# Side-chain replacements in a nanobody against a DUF4102 protein

The site on this DUF4102 domain-containing protein from Bradyrhizobium poses a mixed chemical problem. Aliphatic side chains from a helix and a neighbouring strand lie among charged ones, so a binder must cover greasy surface while accommodating both acids and bases. All structures and outcomes here are computed predictions, with no binding measured.

Target sequence: MAEGDPIRIIPHRGVDDDCGSVEVWFADGRKSVRFYWDNLVSRRLNPNTVTREQAIEKATALARAELDKLDNPE

Starting nanobody: QVQLQESGGGLVQPGGSLRLSCAASGFKVRTHIMSWVRQAPGEGREWVSGIDPLLGEIDYADSVKGRFTIARDNVKNTLYLLMDSLKSDDTAVYYCAKDKGFILTDDLSTLDSWGQGTQVTVSS

The predicted pose of the binder on its target:
Amino acid sequence: MAEGDPIRIIPHRGVDDDCGSVEVWFADGRKSVRFYWDNLVSRRLNPNTVTREQAIEKATALARAELDKLDNPE
Amino acid sequence: QVQLQESGGGLVQPGGSLRLSCAASGFKVRTHIMSWVRQAPGEGREWVSGIDPLLGEIDYADSVKGRFTIARDNVKNTLYLLMDSLKSDDTAVYYCAKDKGFILTDDLSTLDSWGQGTQVTVSS
Repeated sequence: MAEGDPIRIIPHRGVDDDCGSVEVWFADGRKSVRFYWDNLVSRRLNPNTVTREQAIEKATALARAELDKLDNPE
Repeated sequence: QVQLQESGGGLVQPGGSLRLSCAASGFKVRTHIMSWVRQAPGEGREWVSGIDPLLGEIDYADSVKGRFTIARDNVKNTLYLLMDSLKSDDTAVYYCAKDKGFILTDDLSTLDSWGQGTQVTVSS
């Protein structure tokens, strides 16, 4: 675990290698945000479930936005 | 504006070591994927190594695995390439580059900002 990282992205494996979630974890104790993914189209019953790449993209965009706030406080 | 400045290249004998540095401005190394890419004389560009700081992933081309180490310093906003056990095949201009994407790959097409390069020459 890298010291001084205020925000991390943590992948979680689902029931197999074709599904899981990507967690945006906050060192300050704020509740994590999770993006669920499933790469099998036939298993995407929840309309919010996306591909792994899309989940990582969403997690990265959130992490960058929150890190930008830390670098440029108002 | 994004700027990347490589340094640390030079002439070394086979088996020698070098540390390359890439000073970044206009973005934070802690938030973006970055890669080292090299180009030998008369050759195309070859992806060498990359780092995804948010997912904590690091990868290397097979040709350098076990000999090169990618690292970063978030305080200095600097990317490093530590090169050990250098061979004549490693002679090239080494570039650091920023990735516009979200997934660490060896695909150069997503690299959107490049430094000027630093020459590494390994000769006996």

Numbering is sequential along each chain and follows no antibody scheme. At the start, the binder's CDR1 meets target Arg64, Leu67 and Asp71, its CDR2 reaches the strand at target Ile9, and its CDR3 lies against the helix around target Thr60. Each mutant is made from, and compared with, the working design, the best so far.

## Lysine 100 to arginine

This CDR3 replacement leaves the ranking about the same. Both side chains are positive and neither touches the target steadily. Lysine stays.

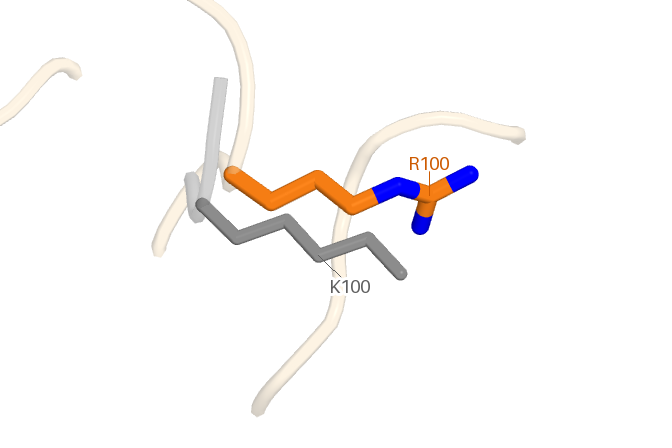
Lysine 100 (gray) to arginine (orange), with no target residue, otherwise shown in blue, near enough to draw. Throughout, dashed lines are the polar contacts of just the one model drawn; the description keeps to bonds found in a majority of the models.

## Histidine 32 to serine

The mutant ranks lower. In CDR1, His32 rests against target Arg64, whereas with serine the binder cannot be placed reliably. Serine is probably too short to supply the surface that the ring offers.

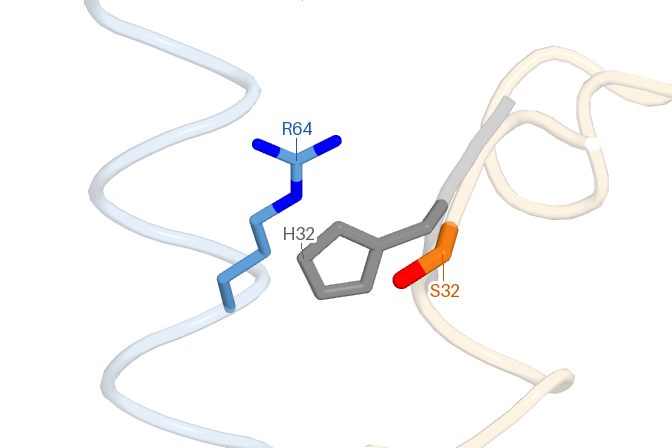
Histidine 32 to serine, beside target Arg64.

## Leucine 54 to phenylalanine

Predicted binding is essentially unchanged, so leucine is kept. In CDR2, Leu54 makes a backbone-to-backbone hydrogen bond with target Ile9 and touches Ile9 and Ala63. Phenylalanine loses that bond but also reaches target Thr60, Arg64 and Leu67, while binder Lys100 gains a backbone hydrogen bond to Arg64. The gains and loss may cancel.

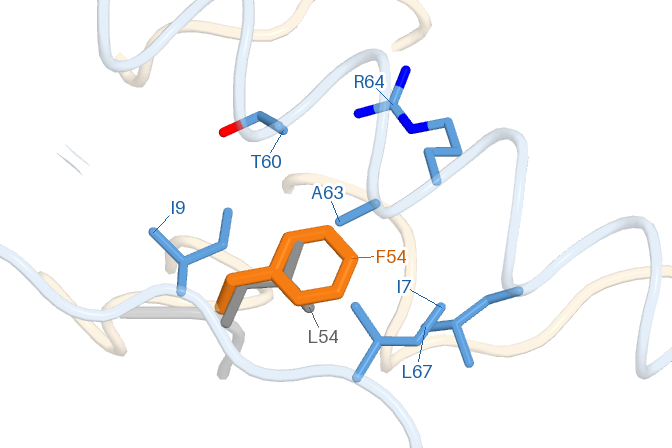
Leucine 54 to phenylalanine, among target Ile9, Thr60, Ala63, Arg64 and Leu67.

## Leucine 54 to isoleucine

Isoleucine is predicted to impair binding. Leucine's fit against target Ile9 and Ala63 gives way to an uncertain pose. Since the two are isomers, shape is the likely cause: isoleucine branches right beside the backbone that pairs with the target strand.

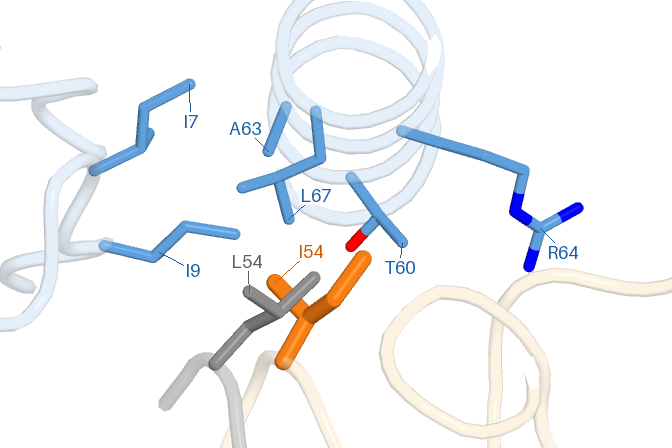
Leucine 54 to isoleucine, near target Ile7, Ile9 and Ala63.

## Leucine 54 to arginine

With arginine, the design ranks lower. No dependable arrangement replaces the leucine contacts, plausibly because a charge is costly to bury against nonpolar target Ile9 and Ala63.

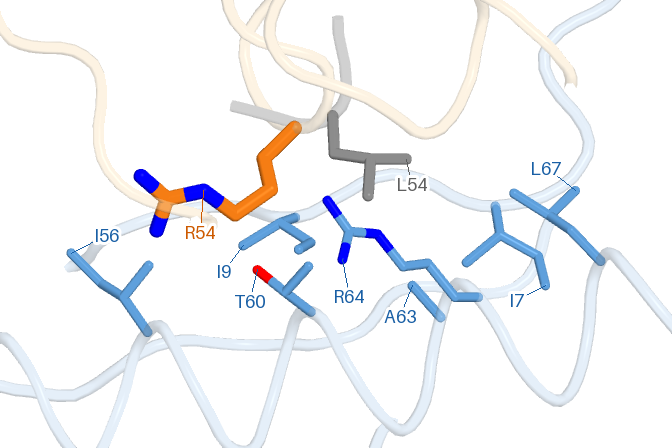
Leucine 54 to arginine, laid onto the earlier design's pose near target Ile9, Ile56 and Ala63.

## Leucine 54 to tryptophan

This replacement ranks lower, and Leu54 remains. The binder's position becomes unclear. Given that phenylalanine is tolerated, the larger indole may exceed the room between the target's strand and helix.

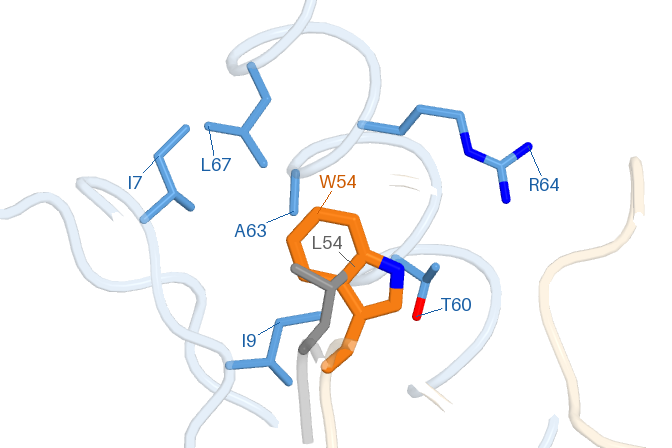
Leucine 54 to tryptophan, with target Ile9, Thr60, Ala63 and Leu67.

## Arginine 30 to serine

The prediction is for impaired binding. Arg30 in CDR1 forms a salt bridge with target Asp71, and the mutant has no well-defined pose. Serine lacks both the reach and the charge for that pairing, which likely explains the drop.

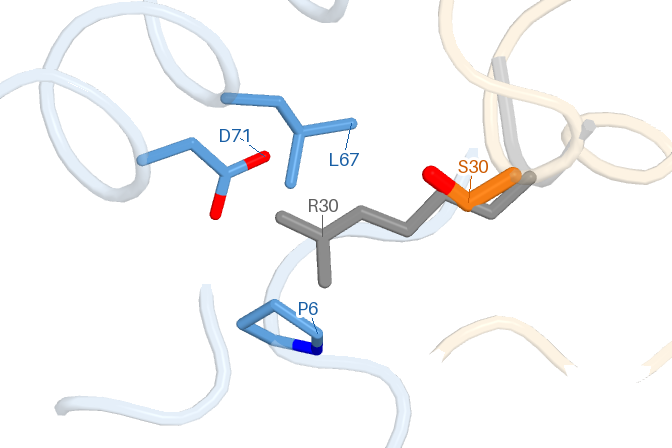
Arginine 30 to serine, near target Pro6, Leu67 and Asp71.

## Arginine 30 to phenylalanine

Phenylalanine ranks lower than arginine, which is retained. The ring cannot form the salt bridge to target Asp71, and the complex is again uncertain. Bulk alone appears to be no substitute for charge.

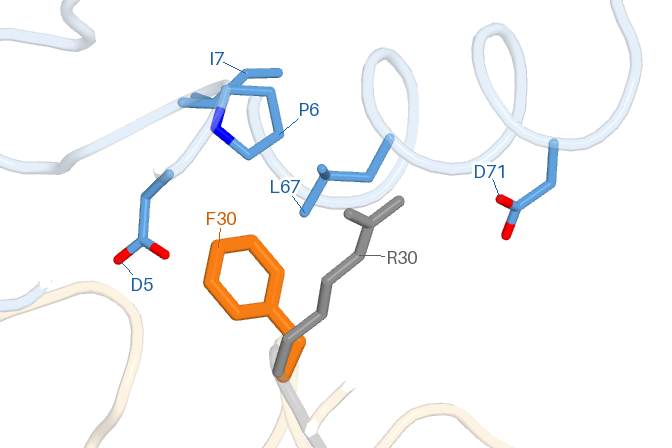
Arginine 30 to phenylalanine, near target Asp5, Pro6, Leu67 and Asp71.

## Phenylalanine 102 to tyrosine

The ranking holds about level, and phenylalanine stays. Either CDR3 ring lies against target Glu57, Thr60 and Arg64, so the added hydroxyl seems to matter little.

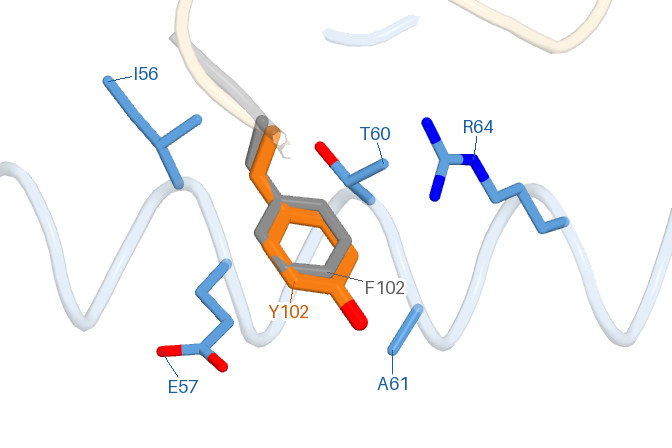
Phenylalanine 102 to tyrosine, against target Glu57, Thr60 and Arg64.

## Histidine 32 to tyrosine

This mutant ranks far higher and becomes the working design. Like histidine, Tyr32 leans on target Arg64. Binder Thr31 now touches Arg64 as well, while binder Leu54 loses contact with target Ala63. A larger aromatic face may suit the arginine better, consistent with serine's poor showing, though these modest contact changes do not explain the size of the gain.

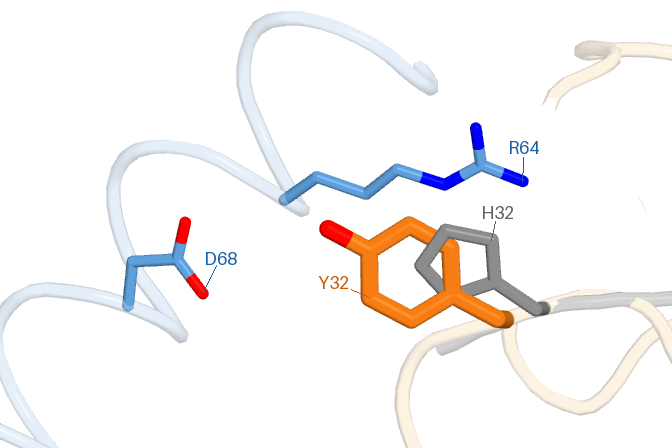
Histidine 32 to tyrosine, beside target Arg64 and Asp68.

## Lysine 28 to arginine

Against the new working design, the ranking is much the same. Either positive CDR1 side chain sits against target Asp71, although binder Arg30 loses a contact with target Pro6 in the mutant. Lys28 is kept.

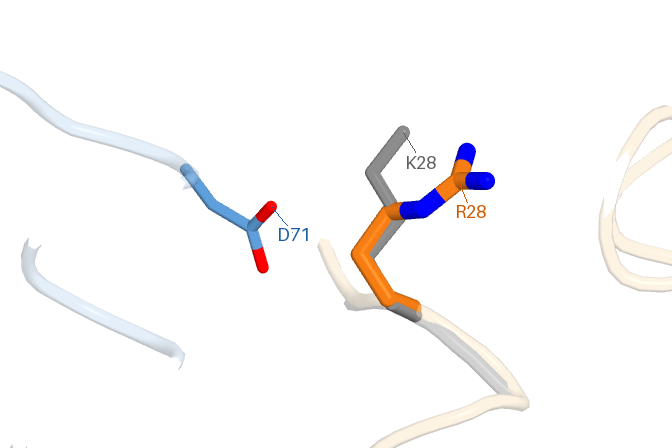
Lysine 28 to arginine, beside target Asp71.

## Threonine 31 to tryptophan

Tryptophan is predicted to impair binding greatly. In CDR1, Thr31 makes a backbone hydrogen bond to target Arg64 and nestles against Arg64 and Leu67. The mutant lacks a reliable pose, suggesting that an indole does not fit so close to the helix.

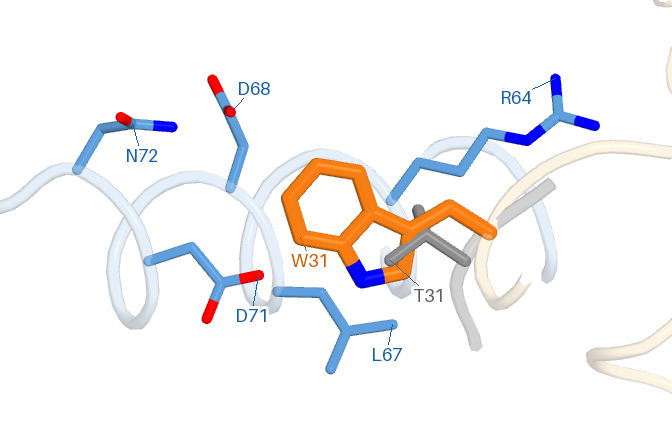
Threonine 31 to tryptophan, near target Arg64, Leu67, Asp68 and Asp71.

## Threonine 31 to arginine

The design ranks far lower, so threonine stays. Its close contacts yield to an ill-defined complex, despite the nearby acids Asp68 and Asp71 of the target. Two chemically different large residues faring poorly points to limited space.

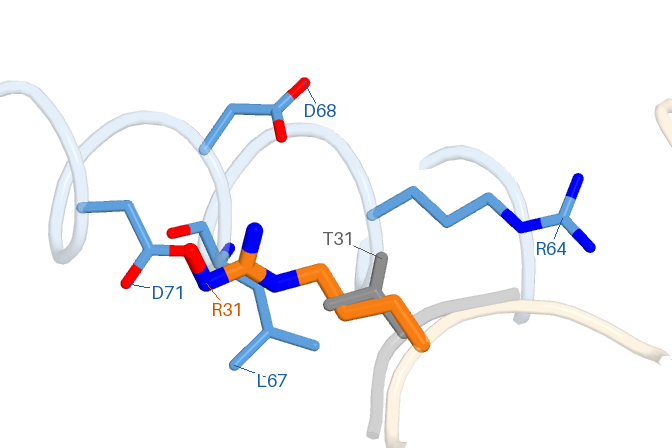
Threonine 31 to arginine, near target Arg64, Leu67, Asp68 and Asp71.

## Leucine 54 to isoleucine, with Tyr32 present

On this background, isoleucine ranks far lower and is set aside. The backbone hydrogen bond moves from target Ile9 to Met1, and packing spreads to Met1, Thr60, Ala63, Arg64 and Leu67. Binder Tyr32 gains a hydrogen bond to target Asp68, and binder Leu55 reaches target Ile56 and Thr60. However, binder Thr31 loses its hydrogen bond to target Arg64, and binder Phe102 leaves Thr60. The altered branching seems to rearrange the interface, and the new contacts do not compensate.

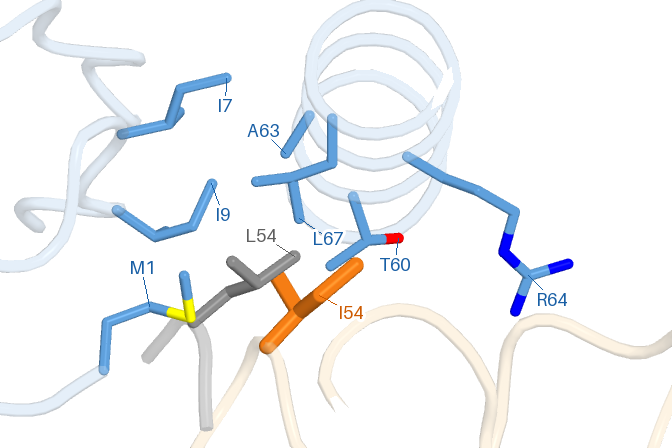
Leucine 54 to isoleucine, among target Met1, Ile9, Thr60, Ala63 and Arg64.

## Lysine 100 to arginine, with Tyr32 present

No appreciable change in binding is predicted. Lys100 now makes a backbone hydrogen bond to target Arg64, whereas arginine only grazes that residue. The bond appears dispensable, but lysine is retained.

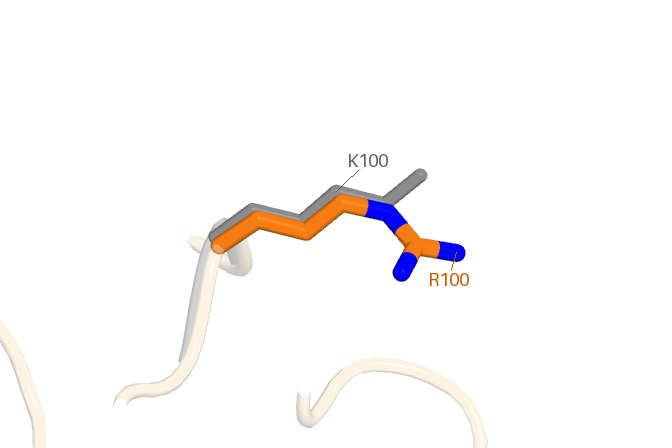
Lysine 100 to arginine, with no target residue close enough to show.

## Isoleucine 33 to valine

Valine ranks lower and is not kept. Both CDR1 residues merely brush target Arg64. In the mutant, binder Arg30 gains contact with target Leu67, and binder Leu54 with target Ala63. The contacts do not account for the decline.

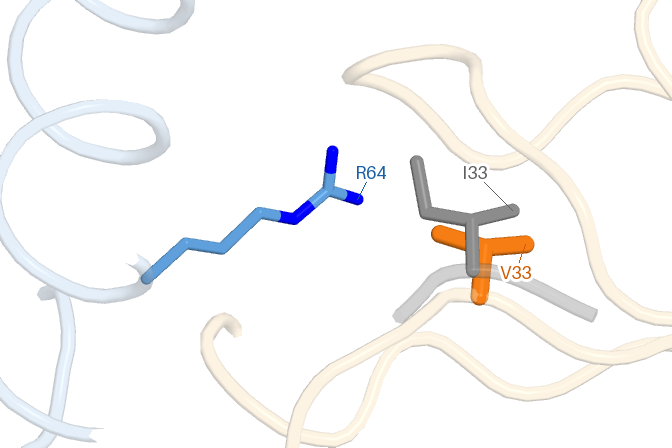
Isoleucine 33 to valine, near target Arg64.

## Arginine 30 to glutamate

Reversing the charge is predicted to impair binding severely. Arginine touches target Pro6 and pairs with Asp71, while glutamate leaves the binder without a settled placement. Repulsion from Asp71 is a likely contributor, and like serine and phenylalanine, glutamate cannot make the salt bridge. Arg30 stays.

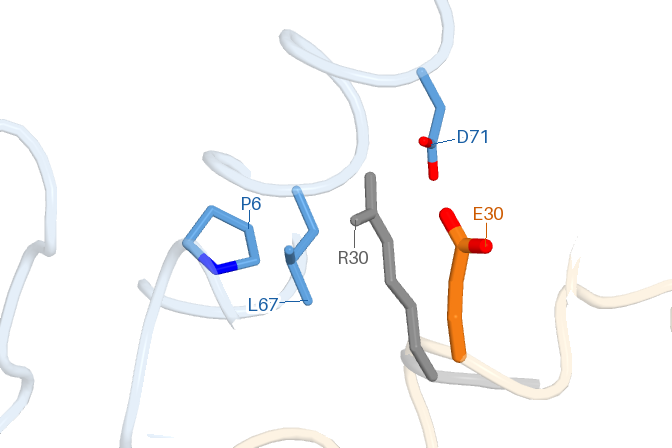
Arginine 30 to glutamate, near target Pro6, Leu67 and Asp71.

## Aspartate 52 to asparagine

Asparagine is predicted to improve binding and is carried forward. Neither CDR2 residue contacts the target consistently. Nearby, binder Leu54 regains target Ala63, while binder Phe102 picks up target Ile56 and releases Ala61. The effect looks indirect: removing a negative charge may adjust the loop or ease the approach to an acid-rich target.

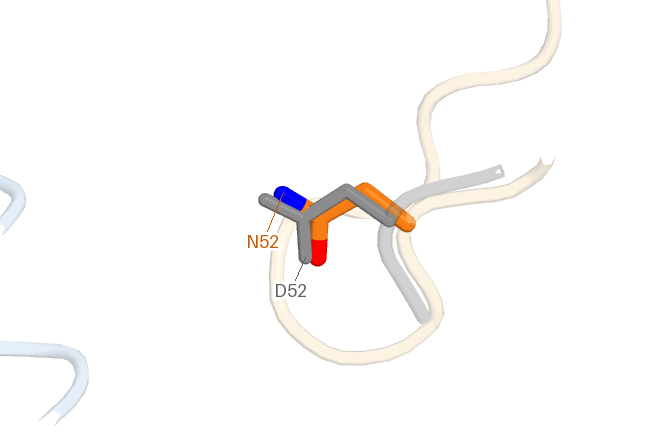
Aspartate 52 to asparagine, with no target residue within drawing range.

## Histidine 32 to tyrosine with aspartate 52 to asparagine

The best design overall carries these two replacements. It ranks far higher than the start, and its interface is predicted with moderate confidence.

Final sequence: QVQLQESGGGLVQPGGSLRLSCAASGFKVRTYIMSWVRQAPGEGREWVSGINPLLGEIDYADSVKGRFTIARDNVKNTLYLLMDSLKSDDTAVYYCAKDKGFILTDDLSTLDSWGQGTQVTVSS

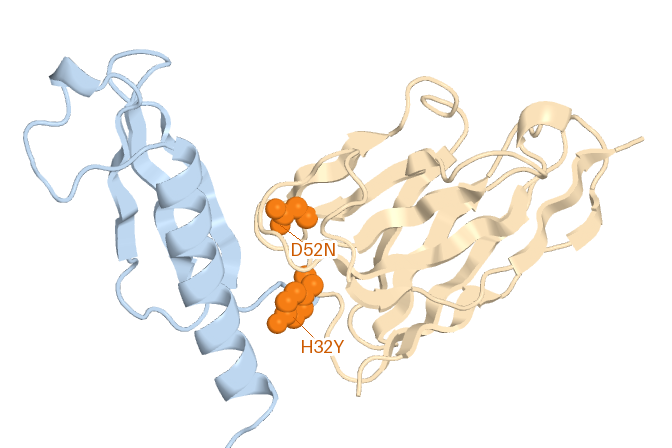
The final complex, with the target pale blue, the binder pale orange and the replaced side chains, Tyr32 and Asn52, as orange spheres.

## What the predictions favor

Along the target helix, the predictions favor a CDR1 with tyrosine at 32 against target Arg64, a compact threonine at 31 beside Arg64 and Leu67, and arginine at 30 paired with target Asp71. Lysine and arginine serve about equally at 28.

In CDR2, leucine at 54 spans strand and helix while its backbone pairs with target Ile9. Phenylalanine is the only tested alternative that keeps level. Neutral asparagine is preferred to aspartate at 52. In CDR3, position 102 accepts phenylalanine or tyrosine over target Glu57 and Thr60.

Other modelled contacts are untested by replacement. Binder Leu55 covers target Ile9 and Pro11, binder Ile103 meets target Ile56, binder Gly101 makes a backbone hydrogen bond to target Arg64, and framework Arg72 and Asn74 engage target Asp5.

The predictions argue against removing the positive charge at binder position 30, adding bulk at 31, shortening the side chain at 32 or 33, and placing isoleucine, arginine or tryptophan at 54.